The target is the DUF3071 domain-containing protein from Buchananella hordeovulneris.

Target sequence: MALVGERWAAVGRAALVVVGQDGVELSLPFHAIQHVSWQEEKGRWQVRLVDPQLVPLDLVPATSEIDDFARALVDAVEHATVYSLTRQLGQGRWVRVTVRQDEAGRLAVDAVGTAQPGVDDAAVAAVVRQARGHVGMDT

Starting minibinder sequence: MKEKEKKKLFKEMLKVMRELAEENKGKDDEGYAIAFPELKKKLKKVIEKNGSKDKKMIEKYLEAFREIFLN

Folding the sequences together gives this model.
Amino acid sequence: MALVGERWAAVGRAALVVVGQDGVELSLPFHAIQHVSWQEEKGRWQVRLVDPQLVPLDLVPATSEIDDFARALVDAVEHATVYSLTRQLGQGRWVRVTVRQDEAGRLAVDAVGTAQPGVDDAAVAAVVRQARGHVGMDT
Amino acid sequence: MKEKEKKKLFKEMLKVMRELAEENKGKDDEGYAIAFPELKKKLKKVIEKNGSKDKKMIEKYLEAFREIFLN
């Protein structure tokens, strides 16, 4: 998918790759991607990372032909997901625990949502244990 | 190398890489093995056509192609 600023975004075998004037500017493994969304008001893709400390990636297309790229990226991110579980915690709070795999099949667990520290800690830990148990990550 | 000349060279190299990627989309590892030498040959022609001696740019775009199609 052509990007503004003379760049190209490609959905590779294992990573989202951005190519610029100096070659590869970014190679982002699909298992490092939490969520991909189209922001209609801004005309851009936002790529949220599993690590919440990392700033989301913004991709601004230079073409109207975005559907093939969008489908390929969403499918690749979903393919890296092994298992996902969402639990309601009460008072409108929730947690989603996701088990993702890298290209070597190594598993990692992340938890996202609106859980309140100090209040929901035991419930979140239980959901994490349940997800780990489901995929055989017994420790 | 001037910024305008570098931008023109980049556009031509990206076009060659993109077109070859689309021609070989969905092919197996044998398809990649055929496409990679062809890409190298085409990138060499682009460098020569633009009067550039910077062969390091060829390696950057070969690495990009490998990153997209192999890992």

All structures and outcomes here are computed predictions, and none has been confirmed by experiment.

The first variant makes three replacements in the binder: p.Asp29Tyr, p.Ala64Ile and p.Ile68Trp. Asp29, in helix 2, forms a salt bridge with target Arg13. In helix 3, Ala64 rests on target Val19, while Ile68 lies against target Trp8, Ala10 and Val17 and shares a backbone hydrogen bond with Arg13. With these replacements in place, predicted binding is weaker than for the starting design, which is kept. The variant cannot be placed reliably on the target. Lost charge pairing or crowding against the target's strands could be responsible, but the three effects cannot be separated.

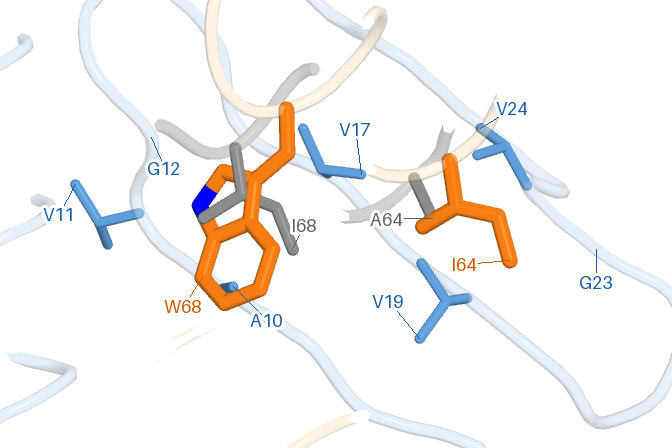
Binder p.Ile68Trp and p.Ala64Ile near target Ala10, Val17 and Val19, with old side chains in gray, new ones in orange and target residues in blue. These views use one predicted model apiece and draw its polar contacts as dashes; some don't hold up in repeat predictions, and the text doesn't count them.

Next comes p.Lys11Phe in helix 1, where the lysine only grazes target Glu6. Carrying this replacement, the binder is predicted to bind much like the starting design, and Lys11 stays. The phenylalanine makes no lasting contact with the target, so it probably adds hydrophobic surface where there is nothing to cover.

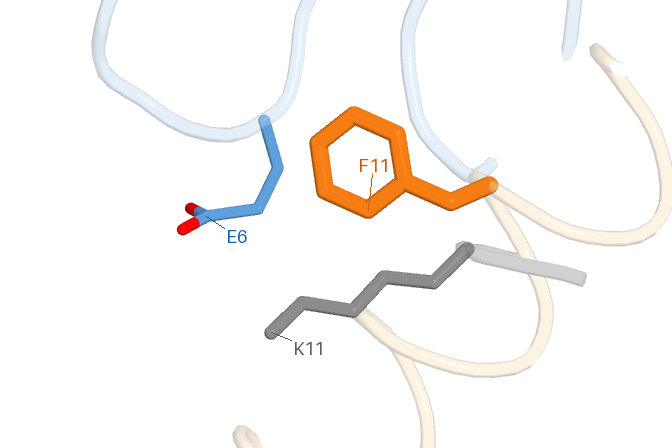
Binder p.Lys11Phe beside target Glu6.

The following variant pairs p.Lys7Arg with p.Phe10Trp, both in helix 1. Lys7 leans on target Glu6, and Phe10 touches target Glu6, Gly20 and Gln21. Once both replacements are in the sequence, affinity is expected to be lower, and neither is kept. The arrangement of the complex becomes uncertain. Each replacement preserves the chemical class but enlarges the side chain, which may suggest limited room here, although either alone could account for the loss.

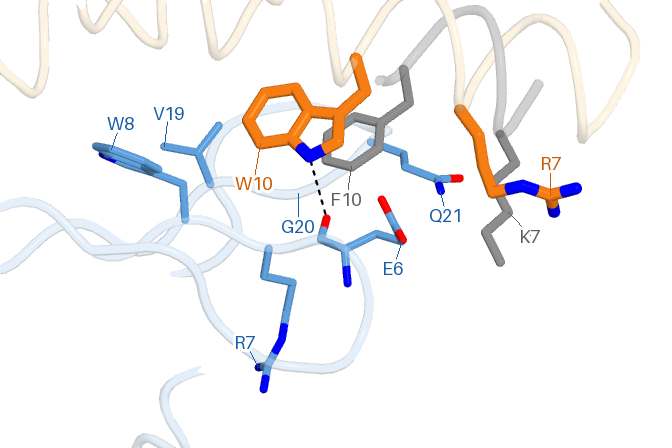
Binder p.Phe10Trp and p.Lys7Arg near target Glu6, Gly20 and Gln21.

In helix 3, p.Tyr61Gln replaces a tyrosine that covers target Val19 and hydrogen bonds to the backbone of target Gln21. If this replacement were made, binding would probably be compromised, so the starting design stands. No dependable binding geometry emerges. Glutamine can still form hydrogen bonds, but it lacks the broad ring, which is likely needed to bury the valine while reaching the neighboring loop.

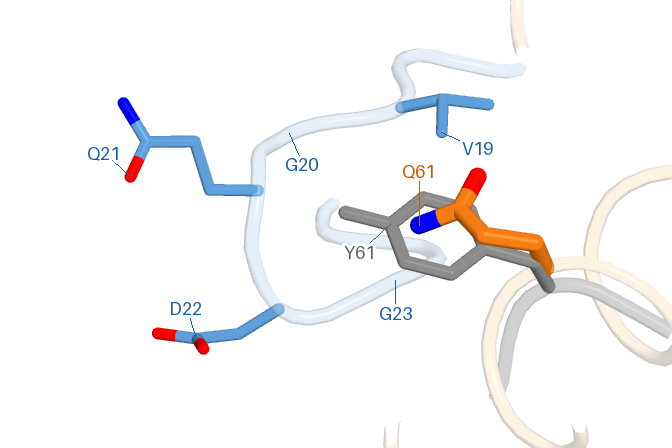
Binder p.Tyr61Gln with target Val19 and the loop from Gly20 to Gly23.

Another variant combines p.Phe10Tyr, p.Arg18Lys and p.Tyr61Val. Phe10 and Tyr61 start with the contacts just described, and Arg18, in helix 1, lies against target Trp8. Applied to the starting design, the set yields a looser binder in the prediction and is dropped. Its position on the target is unresolved. Valine at 61 offers neither a ring nor a side-chain hydrogen bond, a plausible cause, but the other replacements may contribute too.

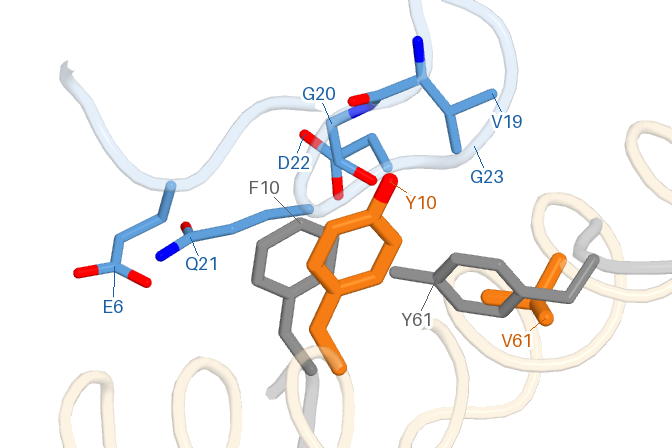
Binder p.Phe10Tyr and p.Tyr61Val, overlaid on the earlier pose, near target Glu6, Val19 and Gln21.

The replacement p.Met17Leu alters a helix 1 residue that touches both Trp8 and Val19 of the target. It seems to enhance predicted affinity, and this variant becomes the best design so far. Leu17 keeps the contact with Trp8, while binder Leu14 now reaches Val19 and binder Ala21 meets Trp8. Phe10 gives up its contacts with target Glu6 and Gly20. Leucine is shorter and less flexible than methionine, and it may let the helix settle more snugly over this hydrophobic patch.

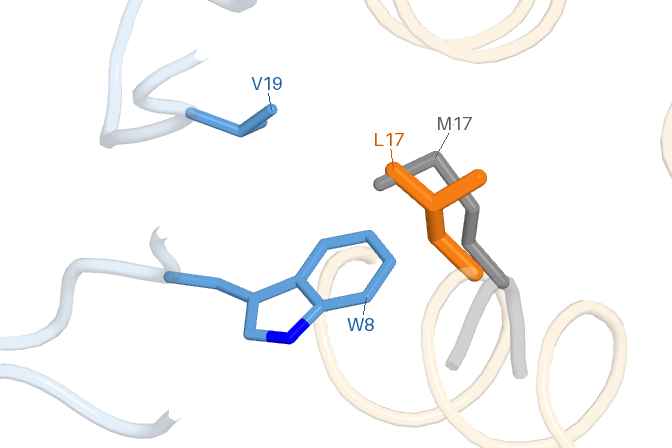
Binder p.Met17Leu with target Trp8 and Val19.

On this background, p.Tyr61Arg changes the tyrosine, which still covers target Val19 and now hydrogen bonds to the backbone of target Gly20. With arginine in place, predicted binding is far weaker than for the best design so far, and Tyr61 is retained. The model finds no convincing way to seat the binder. Arginine has length and hydrogen bond donors, but brings a charge beside a hydrophobic residue. The results for glutamine, valine and arginine all fit a need for tyrosine's combination of a flat ring and a polar tip.

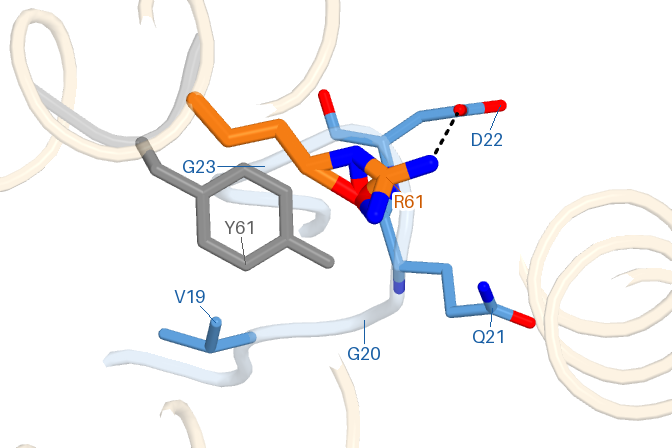
Binder p.Tyr61Arg near target Val19, Gly20 and Gln21.

At the end of helix 3, p.Phe69Met replaces a residue that now only brushes target Arg13. Carrying it, the binder is expected to bind like the best design so far, so it is not adopted at this point. Met69 hydrogen bonds to Arg13 through its backbone, as Phe69 does in the starting design. Such a bond needs no particular side chain, which may explain the indifference.

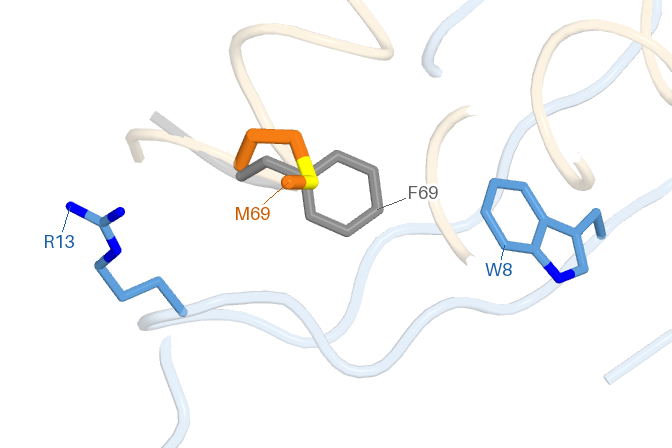
Binder p.Phe69Met with target Trp8 and Arg13.

Back in helix 1, p.Lys7Gln removes the charge from a lysine that now has only a faint contact with target Gln21. Once glutamine is in the sequence, computed affinity is much lower, and Lys7 stays. The binder no longer has a well-defined place on the target. So light a contact does not explain so large a loss. Attraction to nearby target Glu6 might matter, though the earlier variant with Arg7 keeps the charge and, alongside Trp10, also fares worse.

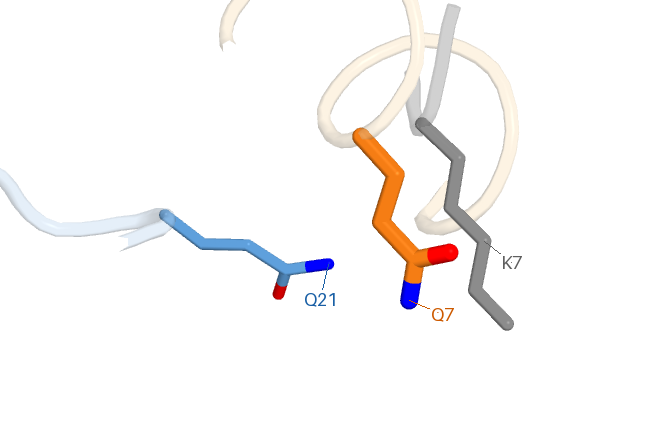
Binder p.Lys7Gln, overlaid on the earlier pose, beside target Gln21.

The next replacement, p.Leu17Asn, changes the leucine resting on target Trp8. If it were made, binding would probably be severely compromised, and the leucine is kept. The predicted complex is too uncertain to yield contacts. Asparagine is close to leucine in size, but it is polar and less suited to a helix. Since both methionine and leucine support a defined interface, this position appears to need a hydrophobic side chain.

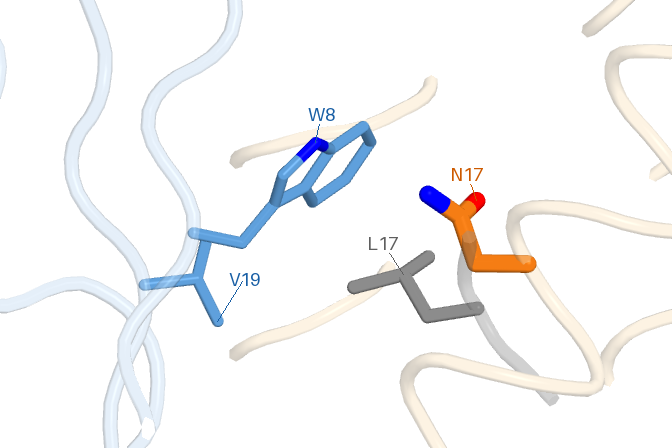
Binder p.Leu17Asn, overlaid on the earlier pose, near target Trp8 and Val19.

One helical turn away, p.Leu14Phe replaces the leucine that contacts target Val19. Applied to the best design so far, it yields a far looser binder in the model and is discarded. No trustworthy docking arrangement remains. Both residues are hydrophobic, so shape is the likelier problem: a rigid ring may not fit where the smaller, branched leucine does.

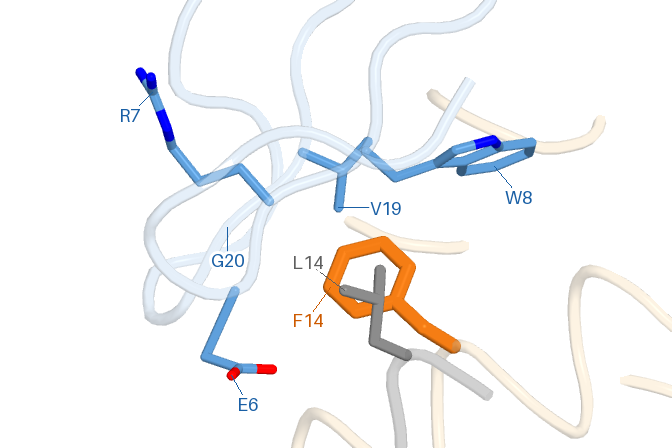
Binder p.Leu14Phe, overlaid on the earlier pose, among target Arg7, Trp8 and Val19.

A further variant joins p.Lys25Phe and p.Gly26Glu, in the loop after helix 1, with p.Phe69Met. Lys25 skims target Asp68, Gly26 has no regular partner on the target, and Phe69 lightly touches target Arg13. Together the replacements seem to enhance predicted affinity, and all three are carried forward. Neither Phe25 nor Glu26 holds a persistent target contact, and Met69 remains marginal at Arg13. Elsewhere, binder Lys27 comes against Arg13 and Tyr61 against target Gly23, while the salt bridge from Asp29 to Arg13 disappears. A rearranged loop may be the reason. Met69 alone makes no clear difference, but no single replacement can be credited.

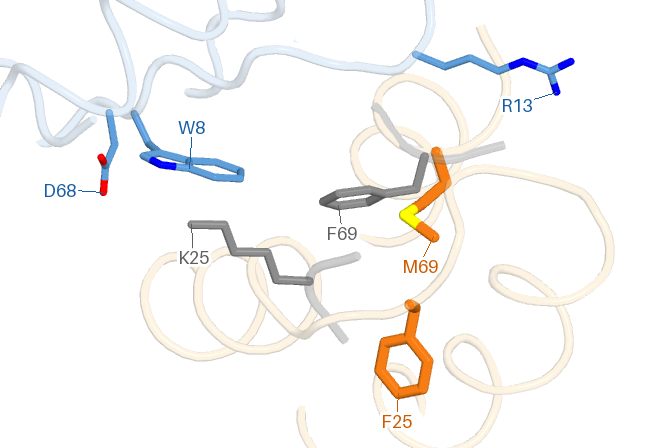
Binder p.Phe69Met and p.Lys25Phe with target Trp8, Arg13 and Asp68.

In helix 3, p.Lys60Asn replaces a lysine that lies along target Asp22 and forms a salt bridge with it. With asparagine in place, predicted binding is stronger than for the best design so far, and the replacement is kept. Asn60 still touches Asp22 but now hydrogen bonds to its backbone. A short amide gripping the main chain may fix this loop better than a flexible lysine, whose salt bridge probably competes with water.

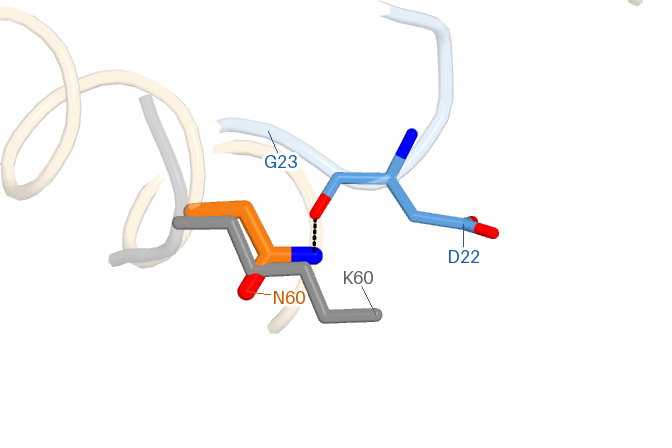
Binder p.Lys60Asn with target Asp22 and Gly23.

In the binder's tail, p.Leu70Lys changes a residue that makes only glancing contact with target Arg13. Carrying it, the binder is predicted to bind better, and it becomes the best design so far. Lys70 itself only grazes target Arg13 and Ala14. However, Phe25 now lies against target Gly12 and Arg13 in place of Lys27, and the backbone of Met69 hydrogen bonds to Arg13, while Ala21 loosens its contact with target Trp8. The benefit is probably indirect, with a polar residue at an exposed position perhaps letting its neighbors close around this target loop.

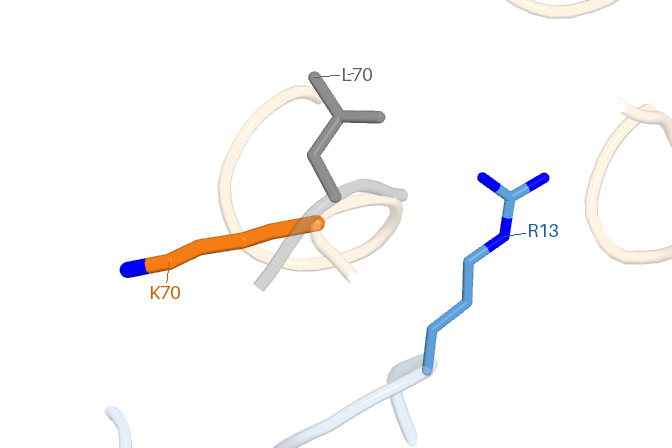
Binder p.Leu70Lys beside target Arg13.

The replacement p.Phe10Leu shrinks a helix 1 residue that now rests on target Gln21. Once it is in the sequence, affinity is expected to be much lower, so the best design so far is unchanged. The binder's placement becomes doubtful. On this background, losing the ring may leave helix 1 with too little hold on the target.

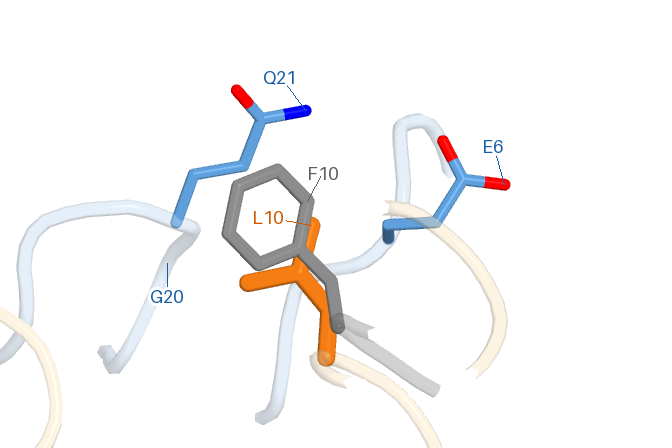
Binder p.Phe10Leu, overlaid on the earlier pose, near target Glu6, Gly20 and Gln21.

Farther along that helix, p.Ala21Val enlarges an alanine that only just reaches target Trp8. If this replacement were made, predicted binding would probably be about the same, and it is set aside. Val21 does make fuller contact with Trp8, but Met69 no longer presses against target Arg13. The gain and the loss may cancel.

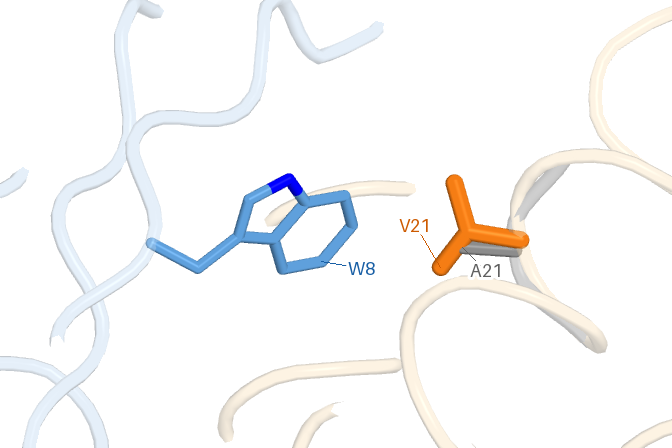
Binder p.Ala21Val with target Trp8.

The next variant makes p.Phe10Leu and p.Ala21Val together, again starting from Phe10 on target Gln21 and Ala21 at the edge of target Trp8. Applied to the best design so far, the pair yields a tighter predicted binder, and both are kept. Leu10 touches target Glu6 and Gln21, Val21 sits against Trp8, and Tyr61 gains contact with target Val19, although Met69 again eases away from Arg13. Alone, Leu10 is strongly unfavorable in the predictions and Val21 is neutral, so the gain belongs to the combination. More bulk at one end of helix 1 may stabilize a seating that suits a smaller residue at the other.

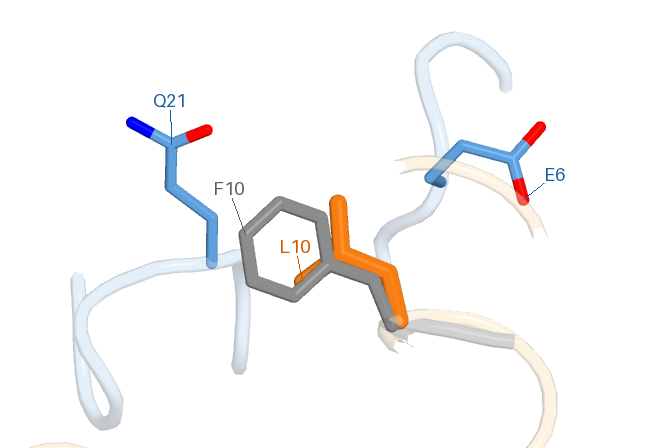
Binder p.Phe10Leu with target Glu6 and Gln21.

This variant is the best design overall, with a confidently modelled interface and far better predicted binding than the start. It carries p.Phe10Leu, p.Met17Leu, p.Ala21Val, p.Lys25Phe, p.Gly26Glu, p.Lys60Asn, p.Phe69Met and p.Leu70Lys.

Final sequence: MKEKEKKKLLKEMLKVLRELVEENFEKDDEGYAIAFPELKKKLKKVIEKNGSKDKKMIENYLEAFREIMKN

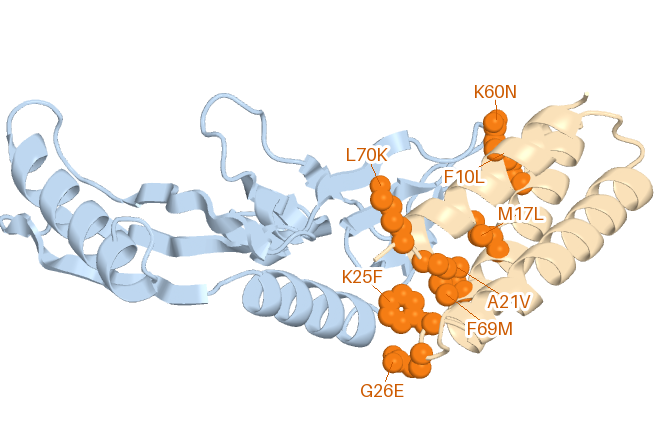
The whole final complex, with the target in pale blue, the binder in pale orange and side chains that differ from the start as orange spheres.

For this target, the predictions favor covering the strand residues Trp8, Ala10, Val17 and Val19 with modestly sized aliphatic side chains. Binder Leu14, Leu17, Val21, Ala64 and Ile68 do this, with Arg18 flanking Trp8 and Glu67 hydrogen bonding to target Ser27, though positions 18, 64 and 68 are tested only in groups and 67 not at all. At the target loop from Gly20 to Gly23, the predictions favor backbone hydrogen bonds from a tyrosine at binder position 61 and an asparagine at 60. Around target Arg13, the final model relies on Phe25 and on binder backbone hydrogen bonds, with lysine preferred over leucine at 70. The salt bridges to target Arg13 and Asp22 appear dispensable.

The predictions argue against a ring at binder position 14, a polar residue at 17, giving up Tyr61 and exchanging Lys7 for glutamine. Extra hydrophobic bulk at 11 brings no evident benefit. Leucine at 10 is favored only alongside valine at 21, so positions along helix 1 are best judged together.